The target is a glyoxalase from Mycobacterium.

Target sequence: MLTHSLLELTLLVNDVEESAAFSRAIGIALFNDDPQGRPQSADGHIGKTSTVLQLFPAGNRPTTRVQLGFRVTDVATVAAELTRLGIEYEIPGVRRLRTRDPNGNRVHLTDVIG

Starting binder sequence: MDENMTLEEFLEEIAEDFIEYVEETGEKVMFMLHYFEIKGKEYRLTGLLETFESGEQILNTNLKEIV

Structure prediction before any mutation:
Amino acid sequence: MLTHSLLELTLLVNDVEESAAFSRAIGIALFNDDPQGRPQSADGHIGKTSTVLQLFPAGNRPTTRVQLGFRVTDVATVAAELTRLGIEYEIPGVRRLRTRDPNGNRVHLTDVIG
Amino acid sequence: MDENMTLEEFLEEIAEDFIEYVEETGEKVMFMLHYFEIKGKEYRLTGLLETFESGEQILNTNLKEIV
């Protein structure tokens, strides 16, 4: 098998800083330390995978439309952070959380089921 | 409750929510990507929902256990 994994997931977003705050709230550490003063994007690894999440301004293009599910360490911790940020979410069951990112994309989070 | 949720039940919930989301947006084509763990096994689910001019919808999914 020649393919290993998804290397990069890029989302076109309305506001990179707003989407970055959401991503951090669900546990994705993003980096935007560009010494050339390029603050219009953010990227970082998703969990312990090599997959990079990249946020790019959509400009006059449509924002990315997708449904995403992430495994997180602790749904309760994420819920507390989303509450602090004023972001709505649902708890459909033990260790599960559903929310929307700042561009309306459906996001599912789970820690461990079963 | 969730302690007894089967993989099949979880997949059905994801798919139902995905179809609902796609209908809400009005998009003709949408992709989904989920990573999750159930009963000690990790999975990756990908899916593509297509809505044709006839109104027919086809959801194609691929489930892979991550070892």

All structures and binding outcomes here are computed predictions, and none has been measured in an experiment.

Problem: Trial 1 makes F10E/Y21D in the first helix of the starting binder, the initial reference. What happens?

Solution: Predicted affinity falls sharply, and the binder cannot be placed reliably. Binder F10 packed against target R96, T110 and I113, while binder Y21 lay against target Q67 and G104 to R106, hydrogen-bonding to G104 and N105. Carboxylates might seem suited to these arginines, but probably cannot replace the rings' broad surfaces.

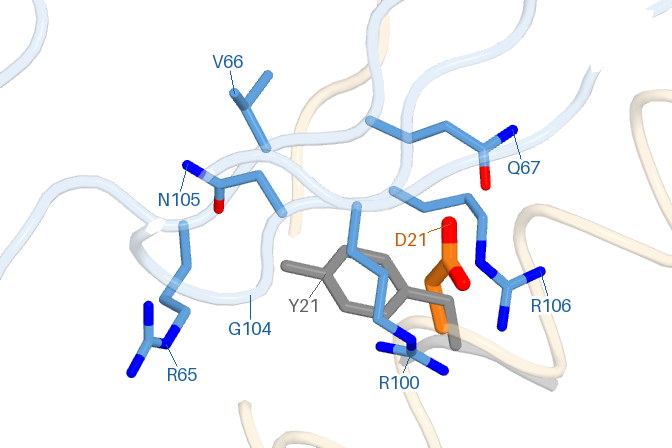
Y21D near target Q67 and G104 to R106, with the old side chain gray, the new one orange and target residues blue. Throughout, dashed lines are the polar contacts of just the one model drawn; a bond that most other predictions lack is treated as absent in the text.

Problem: What follows from D2K/V67Q, in the binder's two terminal loops, in trial 2?

Solution: The modelled interface improves greatly, and this becomes the reference. Binder D2 had a salt bridge to target R96 and contacts with G93 and V94, whereas K2 only grazes target R95 and G114. Binder E3 takes over, touching target G93 and hydrogen-bonding to the V94 and R95 backbone. Binder position 67 makes no lasting contact either way. This rearrangement does not clearly explain so large a gain.

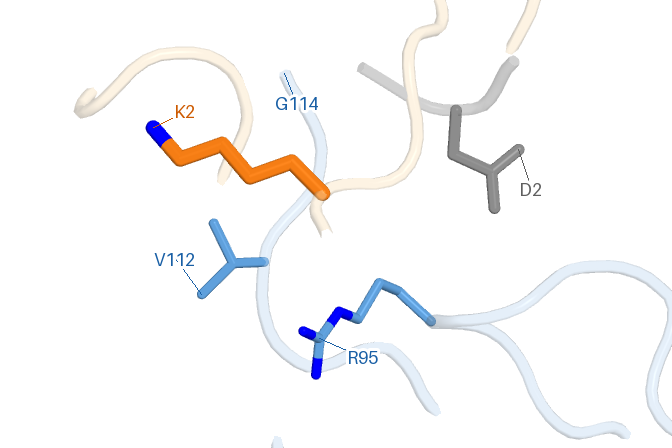
D2K near target R95, V112 and G114.

Problem: Trial 3 pairs helix and first-strand mutations, F10Y/H34R. How does it fare?

Solution: The pair is expected to hurt badly, and docking becomes uncertain. Binder H34 hydrogen-bonded to target Q67 and fitted against Q67 to G69 and H108. Arginine may be too long for that space, while Y10 adds a hydroxyl to a ring that packed on target I113.

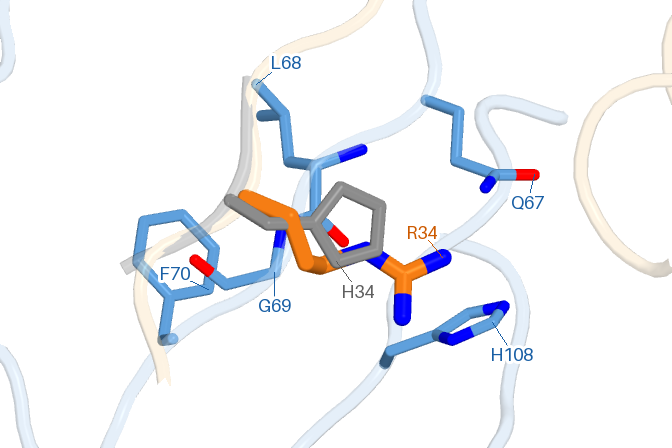
H34R near target Q67 to F70 and H108.

Problem: What does trial 4, Y21Q/I38L, do to the helix and first strand?

Solution: Predicted binding is much reduced. Binder Q21 hydrogen-bonds to target V66 and Q67 and still touches R106, but gives up tyrosine's contacts with R100, G104 and N105. Binder L38 loses target I113, and binder E3 also lets go. The new polar contacts apparently cannot compensate.

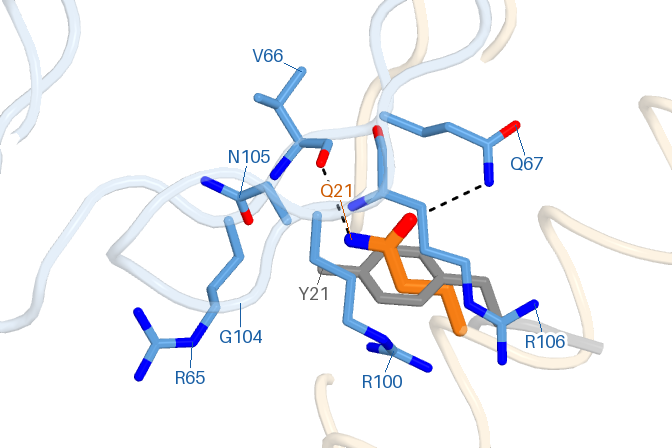
Y21Q near target V66, Q67 and R106.

Problem: How does K2V/F10E/D17S compare with the reference in trial 5?

Solution: It is computed to be very unfavorable, with no dependable binding mode. In the helix, binder D17 formed salt bridges with target R98 and R106 and a hydrogen bond to H108. Serine lacks that charge, and the F10 ring is gone too. Binder K2 had little contact to lose.

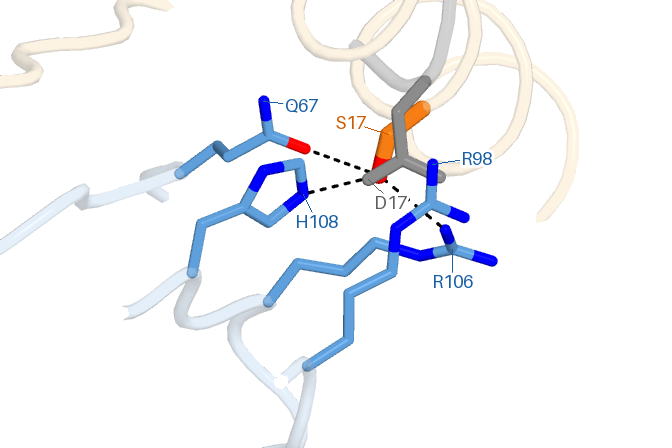
D17S near target R98, R106 and H108.

Problem: What is the effect of Y21F/L33Q in trial 6?

Solution: The modelled interface deteriorates severely, leaving the binder's position unresolved. Phenylalanine lacks the hydroxyl of binder Y21, which hydrogen-bonded to the backbone of target G104 and R106. Binder L33 paired with target Q67 and G69 through its backbone, so glutamine could disturb that strand indirectly. Either mutation may be responsible.

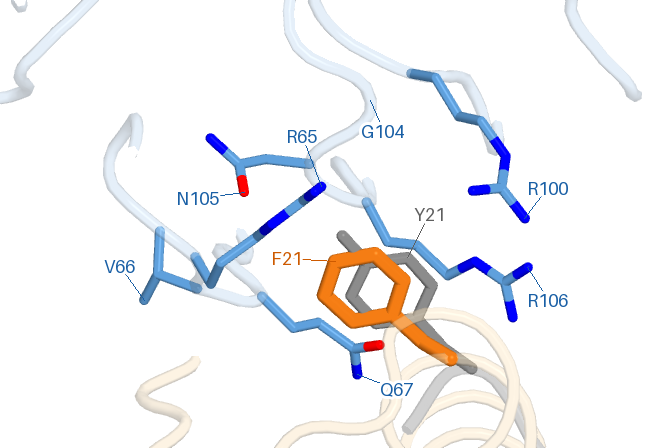
Y21F near target G104 to R106.

Problem: Trial 7 introduces I14T/H34S. What is the result?

Solution: Predicted affinity drops steeply, and no trustworthy complex emerges. Serine probably cannot fill the space binder H34 occupied beside target Q67 and H108. Binder I14, in the helix, only brushed those residues, but threonine may weaken the binder's own packing.

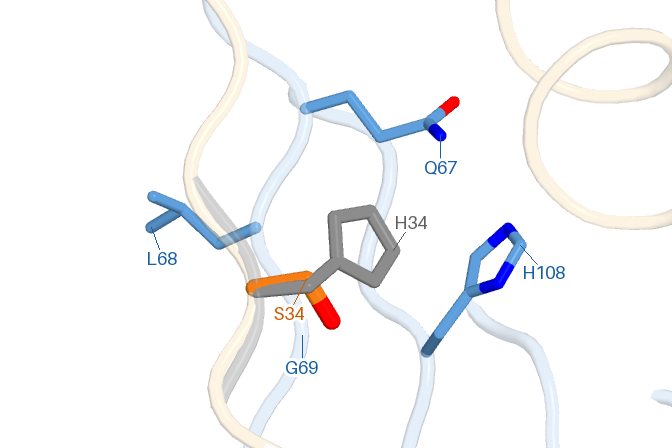
H34S near target Q67 to G69 and H108.

Problem: Where does K2Y/Y21F/M30R leave the design in trial 8?

Solution: Predicted binding is greatly reduced, with no settled placement. Binder M30, on the first strand, rested on target R65 and V66, so arginine there risks charge repulsion. The Y21 hydroxyl is missing again, and Y2 replaces a marginal contact.

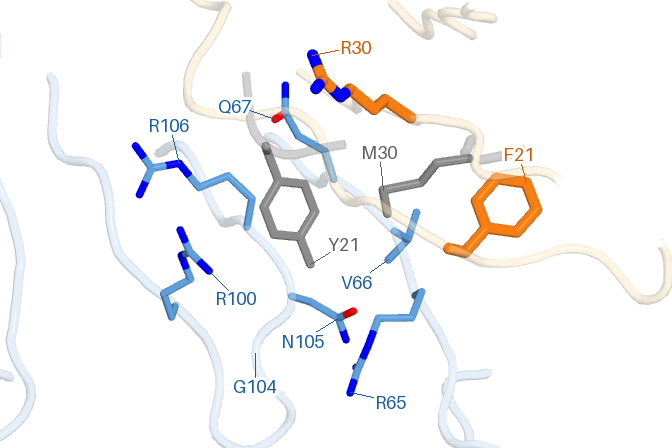
Y21F and M30R near target R65, V66 and G104 to R106.

Problem: Trial 9 alters each binder strand with I38F/E50K. What changes?

Solution: Predicted affinity rises, making this the reference. Binder F38 packs on target I113 as isoleucine did, and position 50 stays clear of the target. Elsewhere, binder L33 and R44 gain target L6, and binder Y35 gains I46, while binder E3 loses its hold. Broader packing along the strands may account for the gain, though neither mutation is isolated.

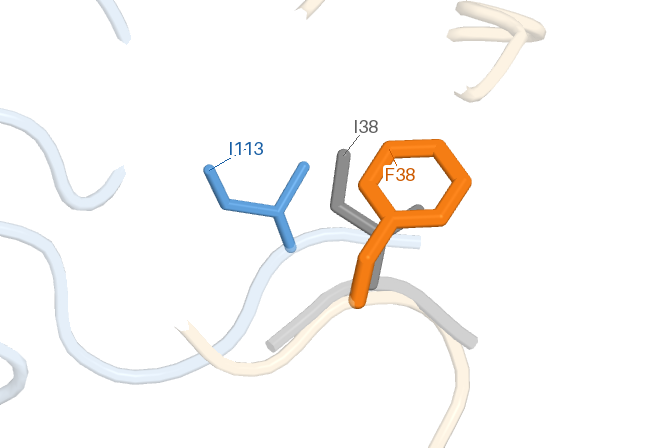
I38F beside target I113.

Problem: What comes of Y21D/Y35E/R44F in trial 10?

Solution: These mutations are expected to hurt substantially, and the binding geometry is uncertain. Besides pairing its backbone with target G69 and R71, binder Y35 packed on I46 and T49 and hydrogen-bonded to T51. Glutamate probably suits that partly nonpolar patch poorly. The Y21 ring also disappears, and F44 replaces an arginine that touched target L6.

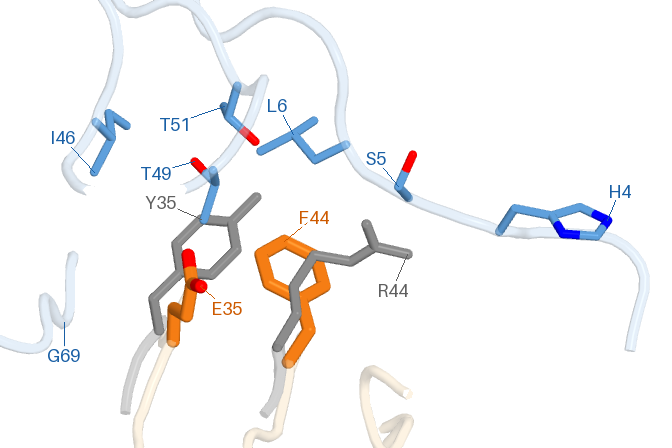
Y35E and R44F near target L6, I46, T49 and T51.

Problem: How does trial 11, Y21E/E37I, turn out?

Solution: The combination is computed to be highly unfavorable and yields no convincing complex. Isoleucine cannot form the salt bridge between strand residue E37 of the binder and target R71. At binder position 21, glutamate offers the target arginines a charge but no ring to lie against.

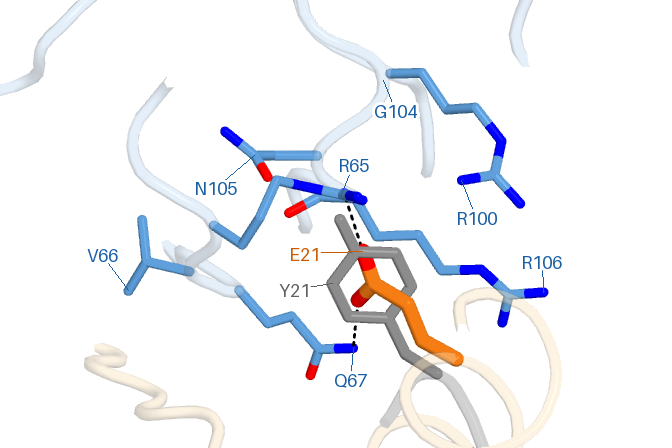
Y21E near target R100 and R106.

Problem: Trial 12 changes the helix with F18H/E20Y. What is predicted?

Solution: Predicted affinity falls a long way, and the binder finds no reliable position. Binder F18 packed on target Q67, and the more polar histidine may pack less well. Tyrosine removes the negative charge of binder E20, although that residue scarcely reached target R106.

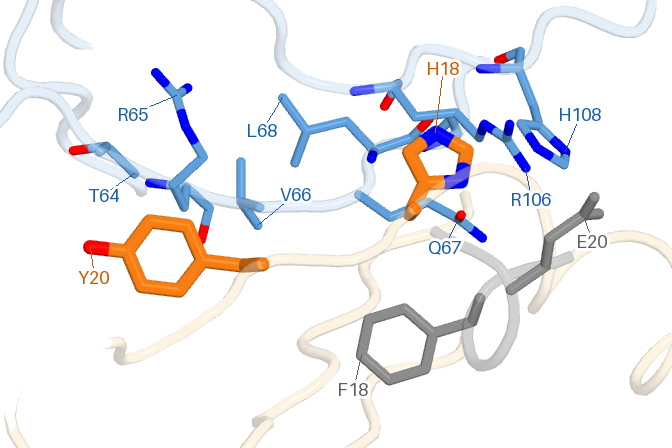
F18H and E20Y near target Q67 and R106.

Problem: What does Y21V/H34S do in trial 13?

Solution: Predicted binding is sharply reduced, and the arrangement of the complex is unclear. Both rings give way to short side chains, probably leaving gaps at target N105 and R106 and around Q67 and H108. Valine also has no side-chain group for hydrogen bonding.

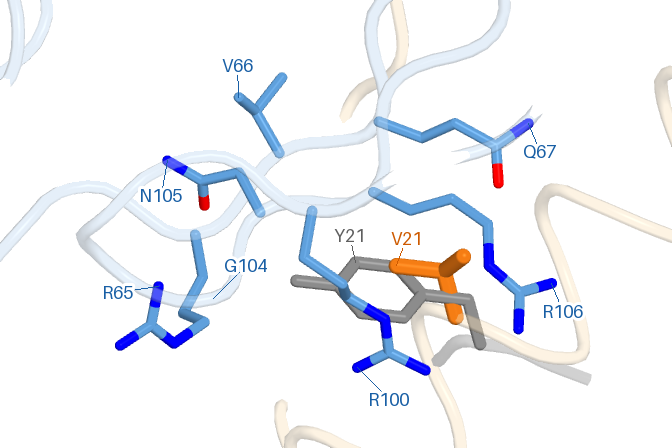
Y21V near target Q67, N105 and R106.

Problem: Trial 14 applies F10M/Q67A to the binder. How does it compare?

Solution: The modelled interface deteriorates markedly. Binder M10 still touches target I113, and binder position 67 remains out of contact. However, binder F31, Y35 and R44 lose packing on target V66, I46 and L6, respectively. The effect seems indirect, since contacts at the mutated sites do not explain it.

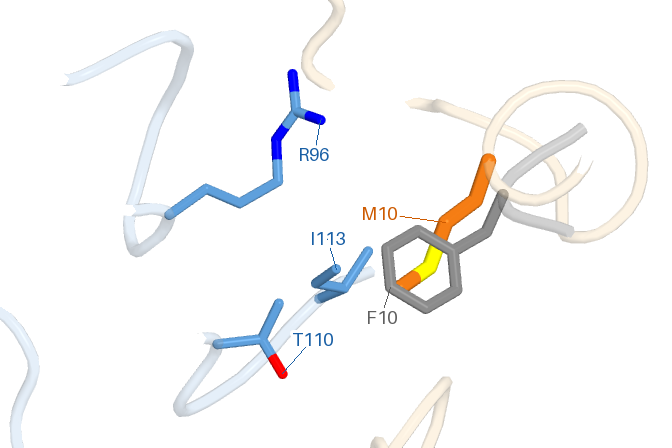
F10M near target R96, T110 and I113.

Problem: What is the outcome of F10Y/Y35L/R44L in trial 15?

Solution: Predicted affinity falls heavily. Binder Y10 loses target I113 and only skims R96 and T110. Binder L35 touches target L6 and T51, but loses I46, T49, the T51 hydrogen bond and backbone pairing with R71. Binder L44 keeps target L6, so positions 10 and 35 are the likelier causes.

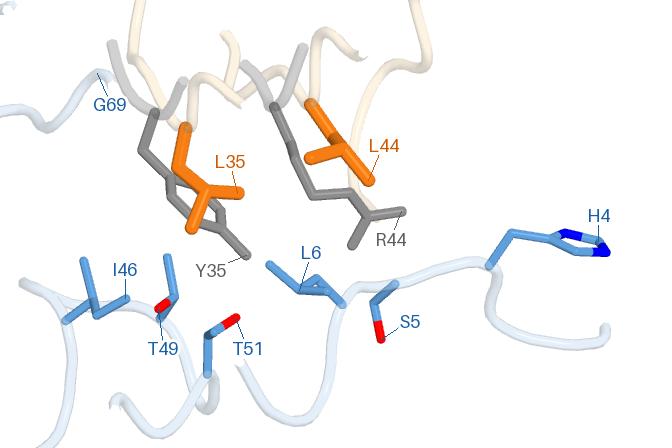
Y35L and R44L near target L6, I46 and T51.

Problem: How does the helix respond to I14Y/E24P in trial 16?

Solution: The pair is expected to hurt considerably, and no credible docking results. Proline removes the salt bridges from binder E24 to target R100 and R106 and may distort the helix. Tyrosine could crowd binder position 14, where isoleucine made only slight contact with target Q67.

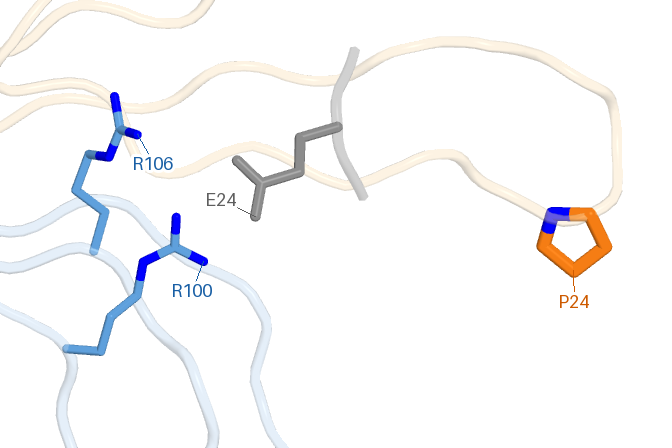
E24P near target R100 and R106.

Problem: Trial 17 makes K2D/E3G/K39S in the binder's loops. What happens?

Solution: Predicted binding is improved, and this becomes the reference. Binder D2 and G3 make no persistent target contact, where K2 had none and E3 only grazed target V94. Binder S39 keeps the backbone hydrogen bond to target I113 but loses lysine's packing on G114. These contacts leave the gain unexplained.

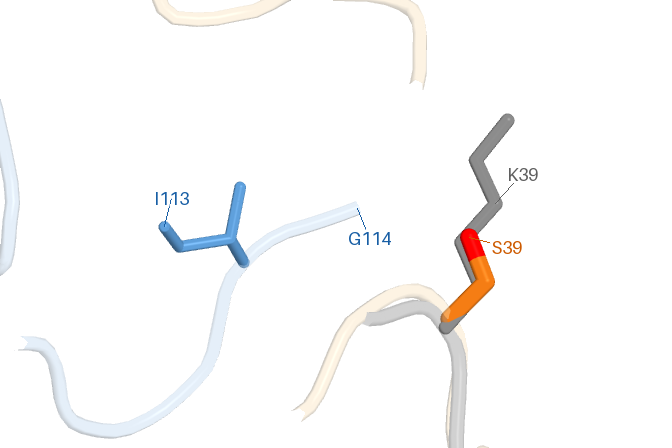
K39S beside target I113 and G114.

Problem: What does M30F/R44F, one mutation per strand, do in trial 18?

Solution: It is computed to be strongly unfavorable. Binder F30 still packs on target R65 and V66, and binder F44 on L6. Binder E27 loses target R65, while binder D2 and Y21 gain V94 and Q67. Such small shifts do not account for the decline.

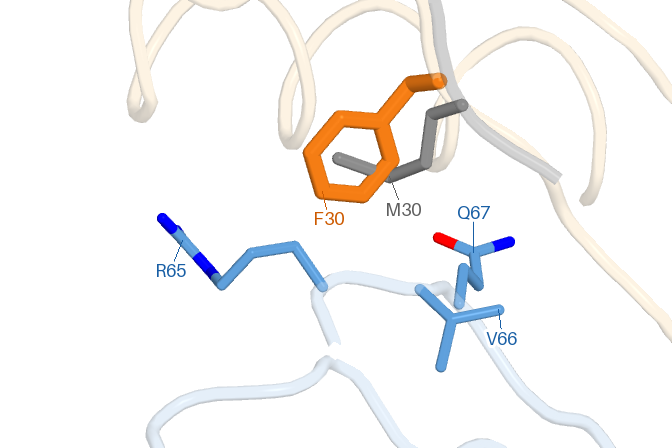
M30F near target R65 to Q67.

The best design is that of trial 17, with predicted binding far above the start. It carries E3G/I38F/K39S/E50K/V67Q, with position 2 back to aspartate.

Final binder sequence: MDGNMTLEEFLEEIAEDFIEYVEETGEKVMFMLHYFEFSGKEYRLTGLLKTFESGEQILNTNLKEIQ

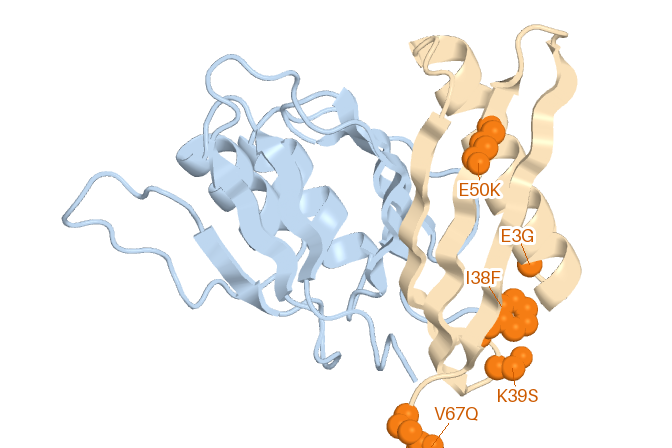
The final complex, with the target pale blue, the binder pale orange and side chains that differ from the start as orange spheres.

Mutations always came in groups, so preferences at single positions are inferences. The predictions favor a binder strand whose residues 31, 33 and 35 pair with the backbone of target Q67, G69 and R71. Along it, they favor binder M30 against target R65 and V66, compact H34 at Q67 and H108, Y35 over I46, T49 and T51, acidic E37 at R71, and hydrophobic F38 on I113.

In the binder helix, they favor aromatic F10 against target I113, F18 against Q67, and Y21, with both ring and hydroxyl, at G104 to R106. Acidic binder residues E13, D17 and E24 meet target R96, R98 and R100.

The predictions argue against replacing binder F10, Y21, H34 or Y35, even with similar residues, and against removing the acids that pair with target arginines. The binder's terminal loops appear to allow more freedom.